The target is a DUF982 domain-containing protein from the Rhizobium/Agrobacterium group. Its binding site is made mostly of loops and short strands.

Target sequence: MIRDAVVRVSADLNWNEPVSAVSRGLVLVTINGPAEAFDFLSNEWPARQGLIFEDARKAAMDALQGASRPADARSAFITACEDAGCLVRQIASR

We start from a helical minibinder of 85 residues: SESEKKELIEQIKALLEKIRRNPELYEIVKRIINKPEVSEAIEQFIKSLIAAINGESSEEEIKEAIKKLKELIKKLEEEVKKEKQ

This is the structural model for those sequences.
């Protein structure tokens, strides 16, 4: 039986390393994969929606549909968050 | 120093958590930030908070961000009290 990628994509596609960002609502959120990234871009985006934003949103949707790798969506999402200035970088604990 | 900055950055994170944990504050924040006349100001404020959290700001800039965030939270708490009357 061929797996239905659309039905099982959200949790199975999560990234090994999450991405942290600050939402438009002033909330520090942790984004674990393409589904959460798509939701953040669509509903919580704190900046203007330019081409980099649109590329990231498309990359997240493509990953959810099995058309691209989850890692490609992560890279595009990080790039968009960096451009928008909402990316929180992990700081190693000492 | 790095230690002093780290403590200040944790304060910013705690203040953001205060908003997240209080649904009444969060709902008022959402109403304020959805007004088009404040959209650019909110974007710039978020950028300043992120720069502080990422260790890219001076101690003085981090302290100013904390001051502004505390003032915002105080105003939000006052609005919550008014809405309950």
């Amino acid at each position: 039986m061929i797996r239905d990628a659309v039905v099982r994509v959200s949790a199975d596609l999560n990234w090994n390393e999450p991405v942290s960002a600050v939402s438009r609502g002033l909330v520090l959120v942790t984004i674990n994969g393409p589904a959460e990234a798509f939701d953040f871009l669509s509903n919580e985006w704190p900046a203007r929606q330019g081409l980099i934003f649109e590329d990231a949103r498309k990359a997240a949707m493509d990953a959810l549909q099995g058309a691209s790798r989850p890692a490609d969506a992560r890279s595009a999402f990080i790039t968009a968050c960096e451009d928008a200035g909402c990316l929180v970088r992990q700081i190693a604990s000492r | 120093s790095e230690s002093e900055k780290k403590e200040l950055i944790e304060q910013i994170k705690a203040l953001l958590e205060k908003i997240r944990r209080n649904p009444e504050l969060y709902e008022i924040v959402k109403r304020i930030i959805n007004k088009p006349e404040v959209s650019e100001a909110i974007e710039q404020f978020i950028k300043s908070l992120i720069a502080a959290i990422n260790g890219e700001s001076s101690e003085e800039e981090i302290k100013e961000a904390i001051k502004k965030l505390k003032e915002l939270i105080k105003k939000l708490e006052e609005e919550v009290k008014k809405e309950k009357q």

Nothing here is measured in an experiment; the structures and binding outcomes are all computational predictions.

## Trial 1: I53L

What happens to binding if we go with I53L? Very little, the prediction says. In the binder's third helix, Ile53 rests against target Val88, and leucine, an equally large hydrophobic side chain, does the same. The starting design remains the current lead.

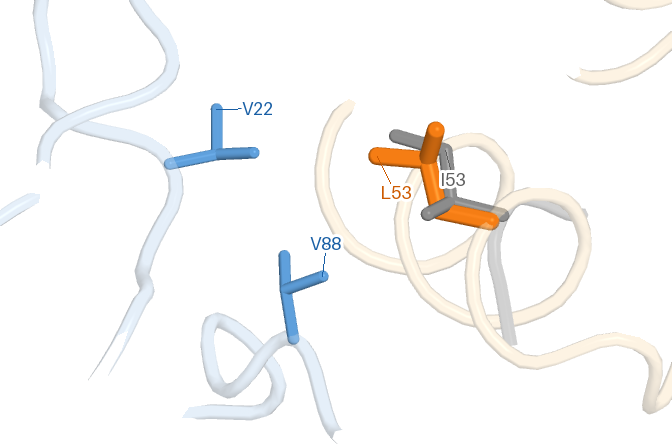
I53L beside target Val22 and Val88, with the old side chain in gray, the new one in orange and target residues in blue. Only one of the repeated predictions is pictured each time, with dashes for its possible hydrogen bonds; the text follows the consensus of the predictions, so the two can differ.

## Trial 2: K13L+R21K

Does K13L+R21K favour binding or disfavour it? It is predicted to favour it greatly. In the first helix, Lys13 grazes target Leu28, while Leu13 also reaches target Ile91. Position 21 has no lasting contact either way. Elsewhere, binder Ile19 now meets target Leu26, and binder Ile46 adds target Pro46 and Cys86.

Leucine plausibly suits its nonpolar neighbours better than a charged lysine, though neither change can be credited alone. Both carry forward in the current lead.

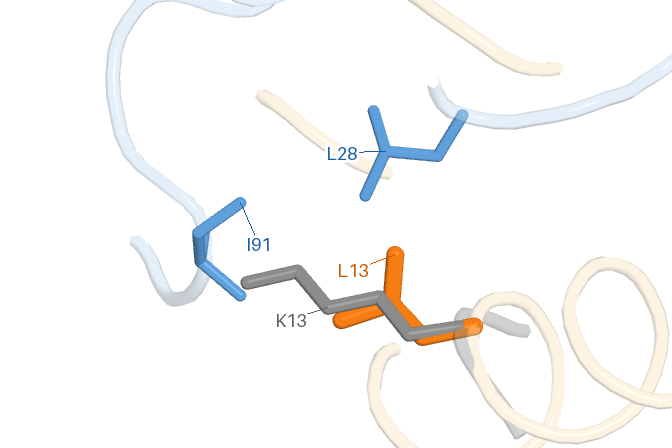
K13L beside target Leu28 and Ile91.

## Trial 3: I33D+K47D

Would I33D+K47D bind more weakly than the current lead, or more strongly? Far more weakly, by prediction. In the second helix, Asp33 trades isoleucine's packing against target Arg24 for a salt bridge. In the third, Lys47 lies against target Gly85, near the like charge of target Arg48, whereas Asp47 only skims target Ala84 and Gly85. Target Glu44 gains a salt bridge to binder Lys30 but loses a hydrogen bond to binder Tyr26.

The new charge pairs may not repay the lost packing and the cost of drawing aspartate out of water. Both changes are dropped.

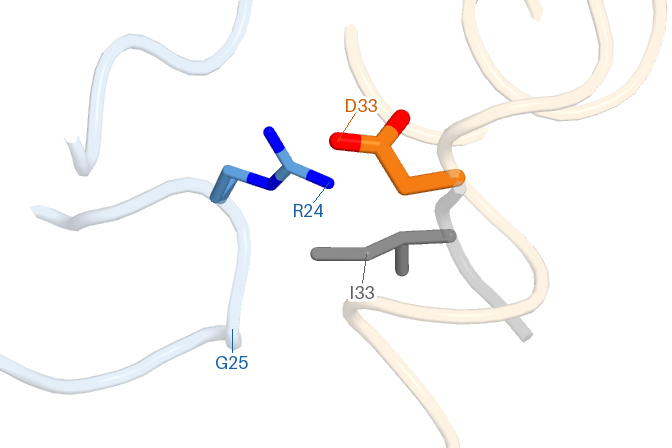
I33D beside target Arg24 and Gly25.

## Trial 4: L13E+I19T

How should L13E+I19T rank against the current lead? Far below it in predicted binding. Leu13 lightly touches target Leu28 and Ile91, and binder Ile19 leans on target Leu26. The variant cannot be placed reliably, so its contacts are unknown. Making the first helix more polar probably spoils a hydrophobic patch, though either change could be responsible.

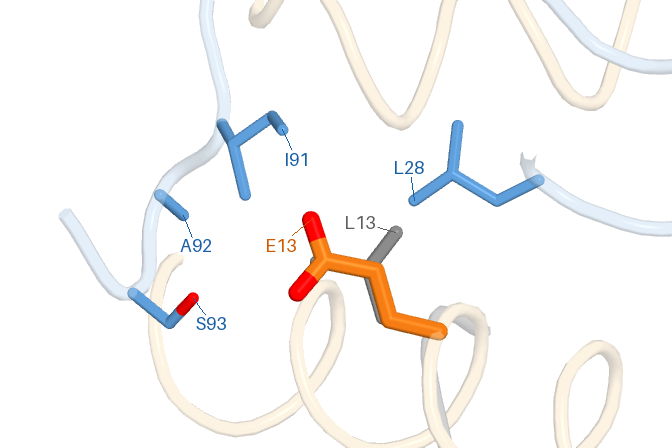
L13E with target Leu28, Ile91, Ala92 and Ser93.

## Trial 5: I46R

Would I46R hurt the binder's grip? Yes, modelled binding weakens sharply. From the third helix, Ile46 nestles among target Val22, Arg24, Leu26, Pro46 and Cys86. Arginine loses Arg24 and Cys86, while binder Ile19 and Glu43 part from target Leu26 and Ala47, respectively. A new hydrogen bond from binder Asn34 to target Arg24 does not rescue it. A long, positive side chain seems ill suited to this largely nonpolar spot bordered by another arginine.

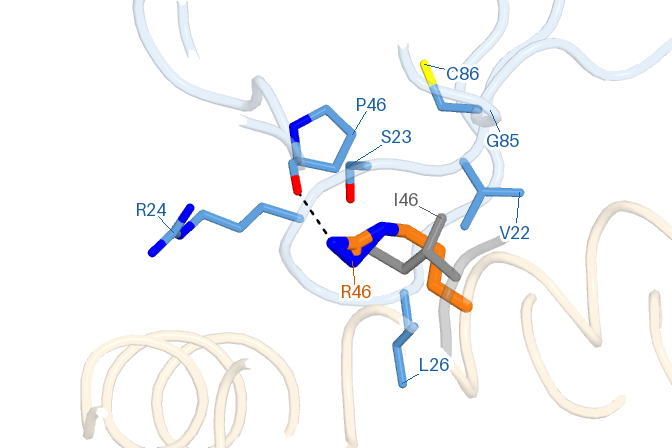
I46R among target Val22, Arg24, Leu26, Pro46 and Cys86.

## Trial 6: I9Y+G55T

If we make I9Y+G55T, do we lose affinity? Yes, predicted affinity falls. Ile9, in the first helix, brushes target Ile91, and tyrosine loses that touch. Loop position 55 holds no steady contact before or after. These contacts explain little; perhaps the binder's loop needs glycine's flexibility, but the two changes are not separated.

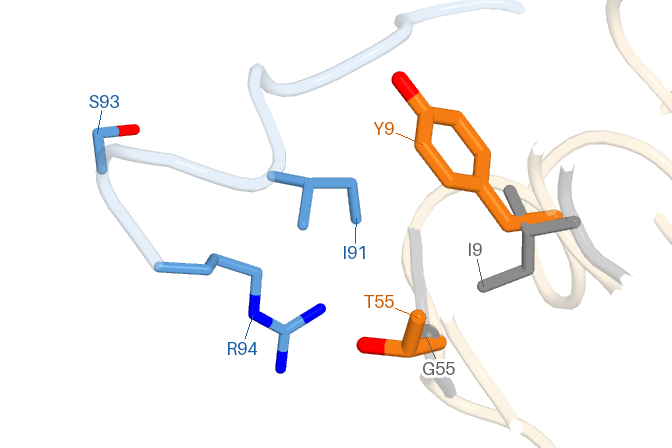
I9Y+G55T with target Ile91, Ser93 and Arg94.

## Trial 7: R20K

What happens to binding with R20K? It is predicted to stay roughly unchanged. Arg20, in the first helix, lies against target Val27, and lysine keeps that contact, presumably through its similar hydrocarbon stem. The current lead stands.

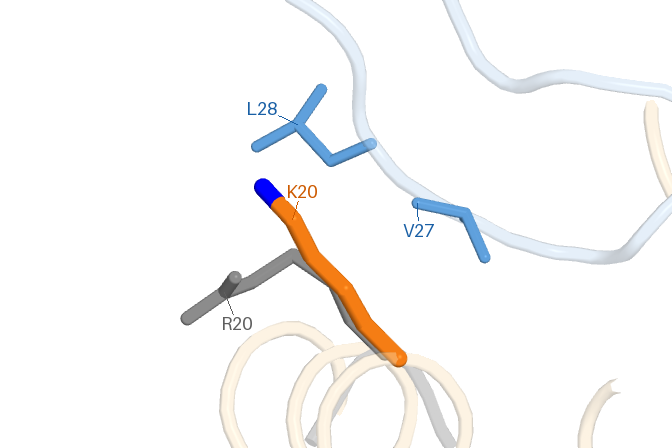
R20K beside target Val27 and Leu28.

## Trial 8: L16Y

Does L16Y favour binding or disfavour it? The prediction disfavours it heavily. Leu16, in the first helix, sits against target Leu26, while the tyrosine variant has no dependable bound arrangement. One reasonable inference is that a bulky ring with a polar tip cannot fit where leucine does.

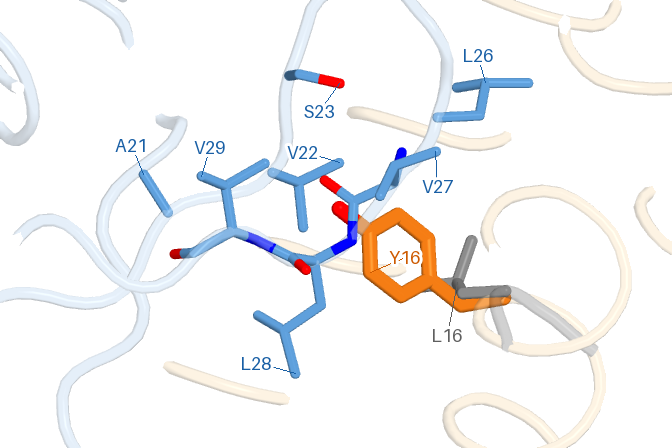
L16Y, laid onto the earlier design's pose, with target Val22, Leu26, Val27 and Leu28.

## Trial 9: E2Y

Would E2Y bind more weakly than the current lead, or more strongly? Probably neither; the two are computed to be about equal. Glu2, at the start of the first helix, touches target Arg94, and tyrosine lets go. Binder Lys30 gains a salt bridge to target Glu44, and binder Lys47 is no longer close to target Arg48. These shifts may be minor or may cancel, and Glu2 stays.

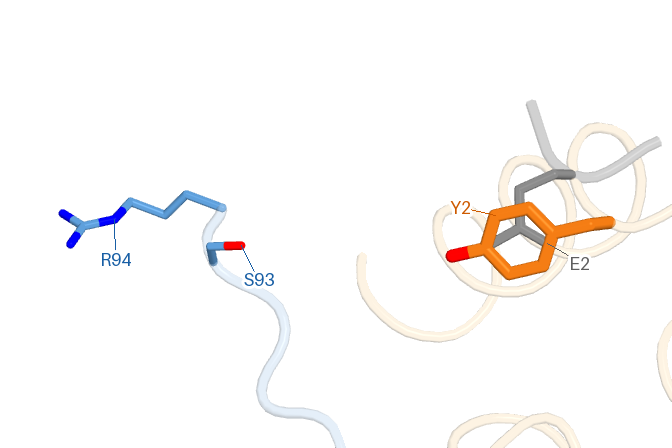
E2Y with target Ser93 and Arg94.

## Trial 10: I50V

How should I50V rank against the current lead? Above it in predicted binding. Ile50, in the third helix, contacts target Val22, Gly85, Cys86 and Leu87; valine exchanges Leu87 for Val88 and keeps the rest. Still branched and hydrophobic but a carbon smaller, it may settle more comfortably against this target loop. I50V joins the current lead.

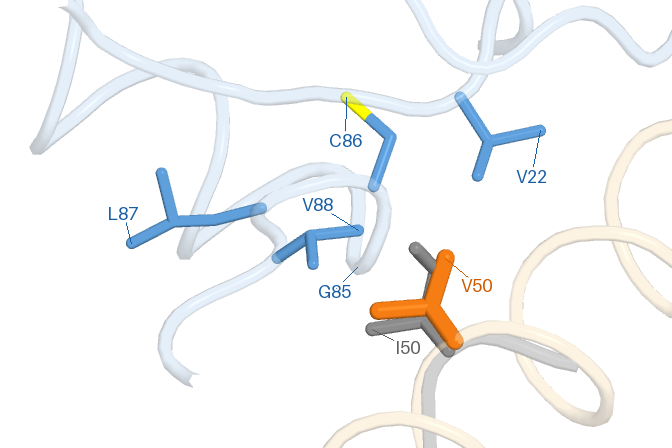
I50V among target Val22, Gly85, Cys86, Leu87 and Val88.

## Trial 11: E7K

Would E7K hurt the binder's grip? No, binding is expected to hold steady. Neither glutamate nor lysine at this first-helix position stays in touch with the target, which probably explains why reversing the charge matters so little. The change is not kept.

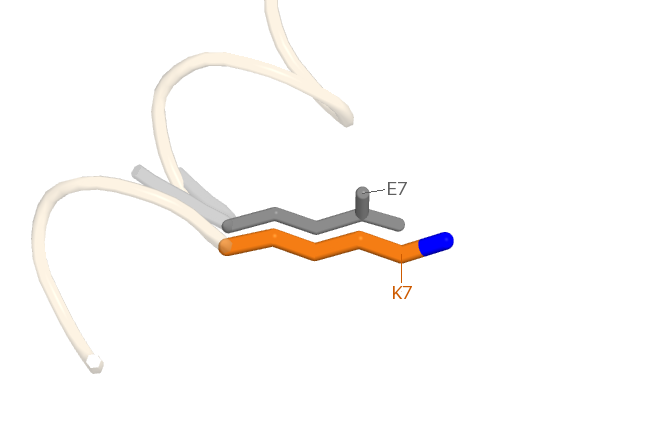
E7K, with no target residue near enough to draw.

## Trial 12: L13I+V29T

If we make L13I+V29T, do we lose affinity? No, predicted affinity is about the same. Position 13 exchanges light contact with target Leu28 and Ile91 for packing against target Ala92. In the second helix, Thr29 keeps valine's contact with target Gly25 and adds target Leu26, while binder Ile33 also reaches Gly25. Isoleucine preserves hydrophobicity and threonine preserves shape, which may explain the tie. Neither carries forward.

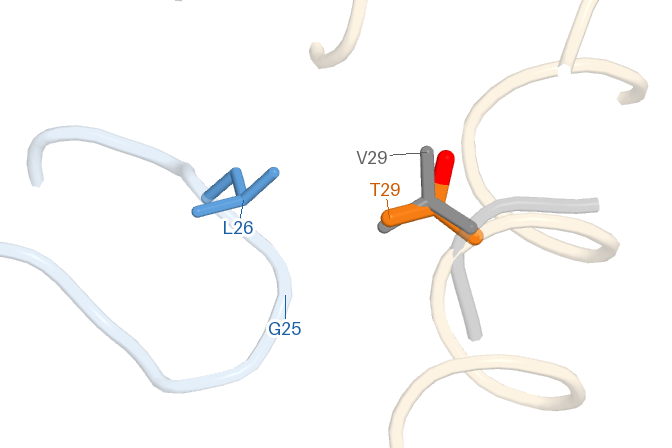
V29T beside target Gly25 and Leu26.

## Trial 13: I33L+E79Q

What happens to binding if we go with I33L+E79Q? Nothing much, as modelled. Leu33 keeps isoleucine's backbone hydrogen bond to target Arg24 but shifts its packing from that residue to target Leu26. Binder Asn34 gains a hydrogen bond to Arg24 too. Position 79, in the fourth helix, stays off the interface. One hydrophobic contact seems to replace another, and the current lead stands.

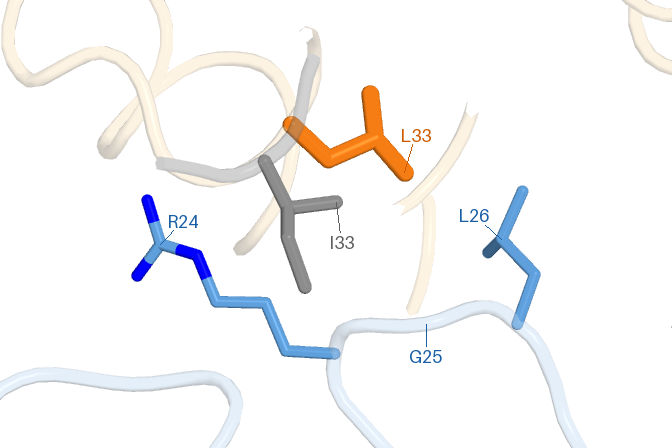
I33L beside target Arg24, Gly25 and Leu26.

## Trial 14: E43S

Does E43S favour binding or disfavour it? Neither, the prediction suggests. Glu43, in the third helix, rests on target Ala47 and forms a salt bridge with target Arg48; serine merely brushes target Pro46 and Ala47. The bridge may be worth little because water competes for both charges. Glu43 stays.

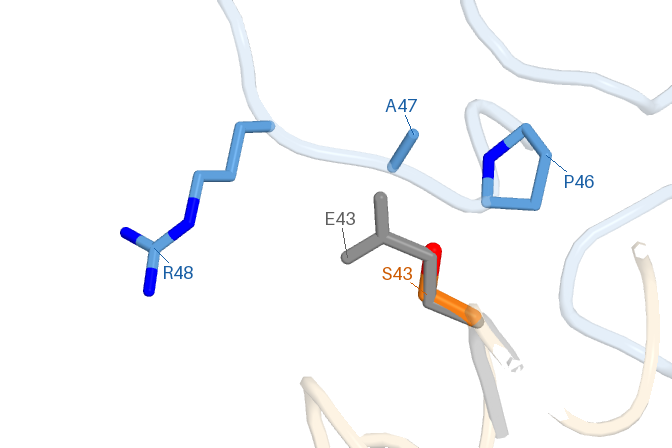
E43S beside target Pro46, Ala47 and Arg48.

## Trial 15: A65Q

Would A65Q bind more weakly than the current lead, or more strongly? About equally, by prediction. Neither side chain at this fourth-helix position engages the target. Binder Lys47 loses its contact with target Gly85, apparently at little cost, and the change is left behind.

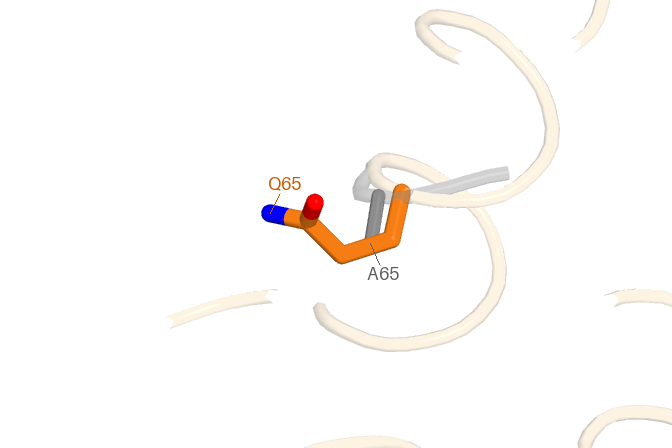
A65Q, with no target residue close enough to show.

## Trial 16: K74Q+E83D

How should K74Q+E83D rank against the current lead? Level with it in computed binding. Both positions lie in the fourth helix without lasting target contacts before or after, so these polar substitutions likely leave the interface alone. Neither is kept.

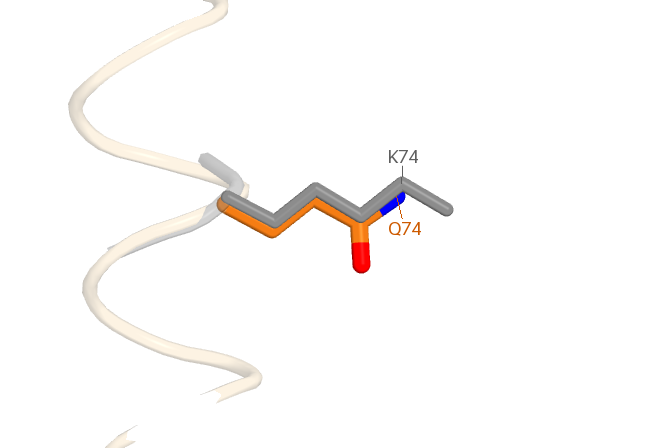
K74Q, with no target residue within drawing range.

## Trial 17: I33M+K47R

Would I33M+K47R hurt the binder's grip? No, modelled binding holds steady. Met33 retains the backbone hydrogen bond and packing with target Arg24 and adds target Leu26, which binder Val29 now meets too. Arg47 keeps lysine's contact with target Gly85, leaves the vicinity of target Arg48, touches target Ala84 and hydrogen-bonds to the backbone of target Asp83. The added contacts bring no clear gain, perhaps because flexible side chains are costly to hold still. The current lead is unchanged.

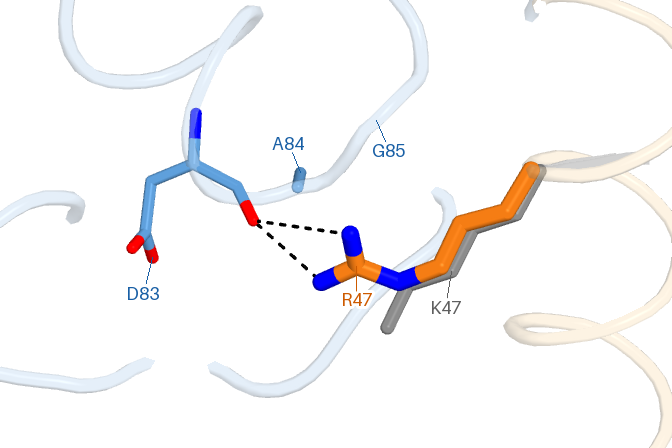
K47R beside target Asp83, Ala84 and Gly85.

## Trial 18: R20G

If we make R20G, do we lose affinity? No, predicted affinity is kept. Glycine retains only a trace of arginine's contact with target Val27, and binder Lys47 slips off target Gly85. Since lysine is tolerated too, the side chain at position 20 appears to contribute little. The change is not adopted.

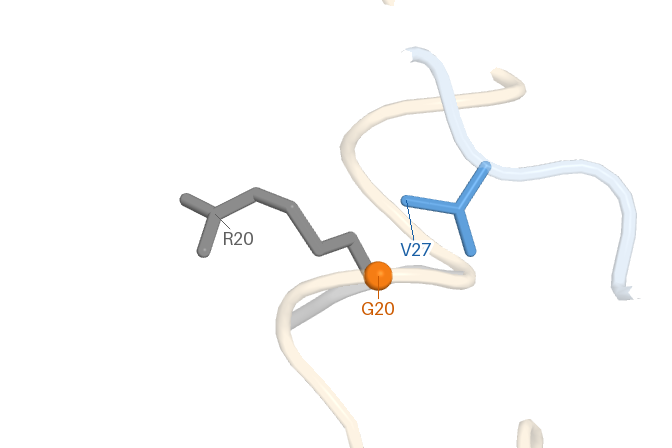
R20G beside target Val27.

## The design and its target

The best design overall carries K13L+R21K+I50V and is predicted to bind far better than the start.

Its sequence is: SESEKKELIEQILALLEKIRKNPELYEIVKRIINKPEVSEAIEQFIKSLVAAINGESSEEEIKEAIKKLKELIKKLEEEVKKEKQ

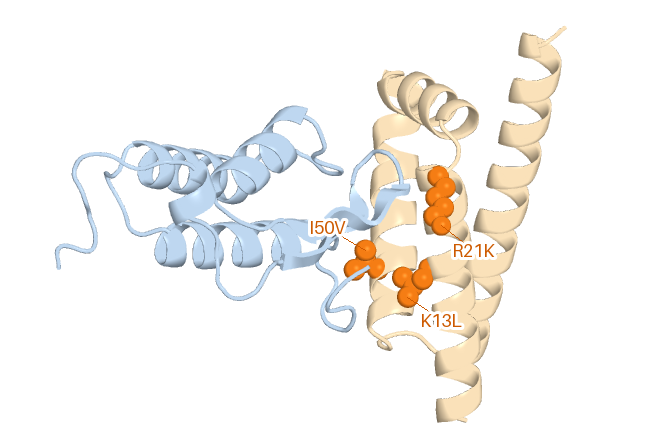
The whole final complex, with the target in pale blue, the binder in pale orange and side chains that differ from the start as orange spheres.

So what does this target want? The predictions favour a closely fitted hydrophobic face. Binder Leu16, Ile19, Phe45 and Ile46 gather around target Leu26, while binder Ile46, Val50 and Ile53 cover target Val22 and the loop from Gly85 to Val88. On the binder, they favour leucine over tyrosine at 16, isoleucine over arginine at 46 and valine over isoleucine at 50, with isoleucine or leucine at 53. Paired changes suggest leucine or isoleucine at 13, and isoleucine, leucine or methionine at 33.

Polar contacts border this face. Binder Ser39 and the backbone at position 33 hydrogen-bond to target Arg24, binder Asn54 bonds to the backbone of target Leu87 and Arg89, and binder Glu56 pairs with Arg89, though no trial isolates their worth. Binder positions 20 and 43 tolerate much smaller side chains, and the fourth-helix changes tried make little difference.

The predictions argue against a bulky ring at 16 or a long charged side chain at 46. Less certainly, because the changes come in pairs, they argue against acidic residues at 13, 33 and 47, threonine at 19 and 55, and tyrosine at 9. Above all, they favour preserving the nonpolar fit over trading it for new salt bridges or hydrogen bonds.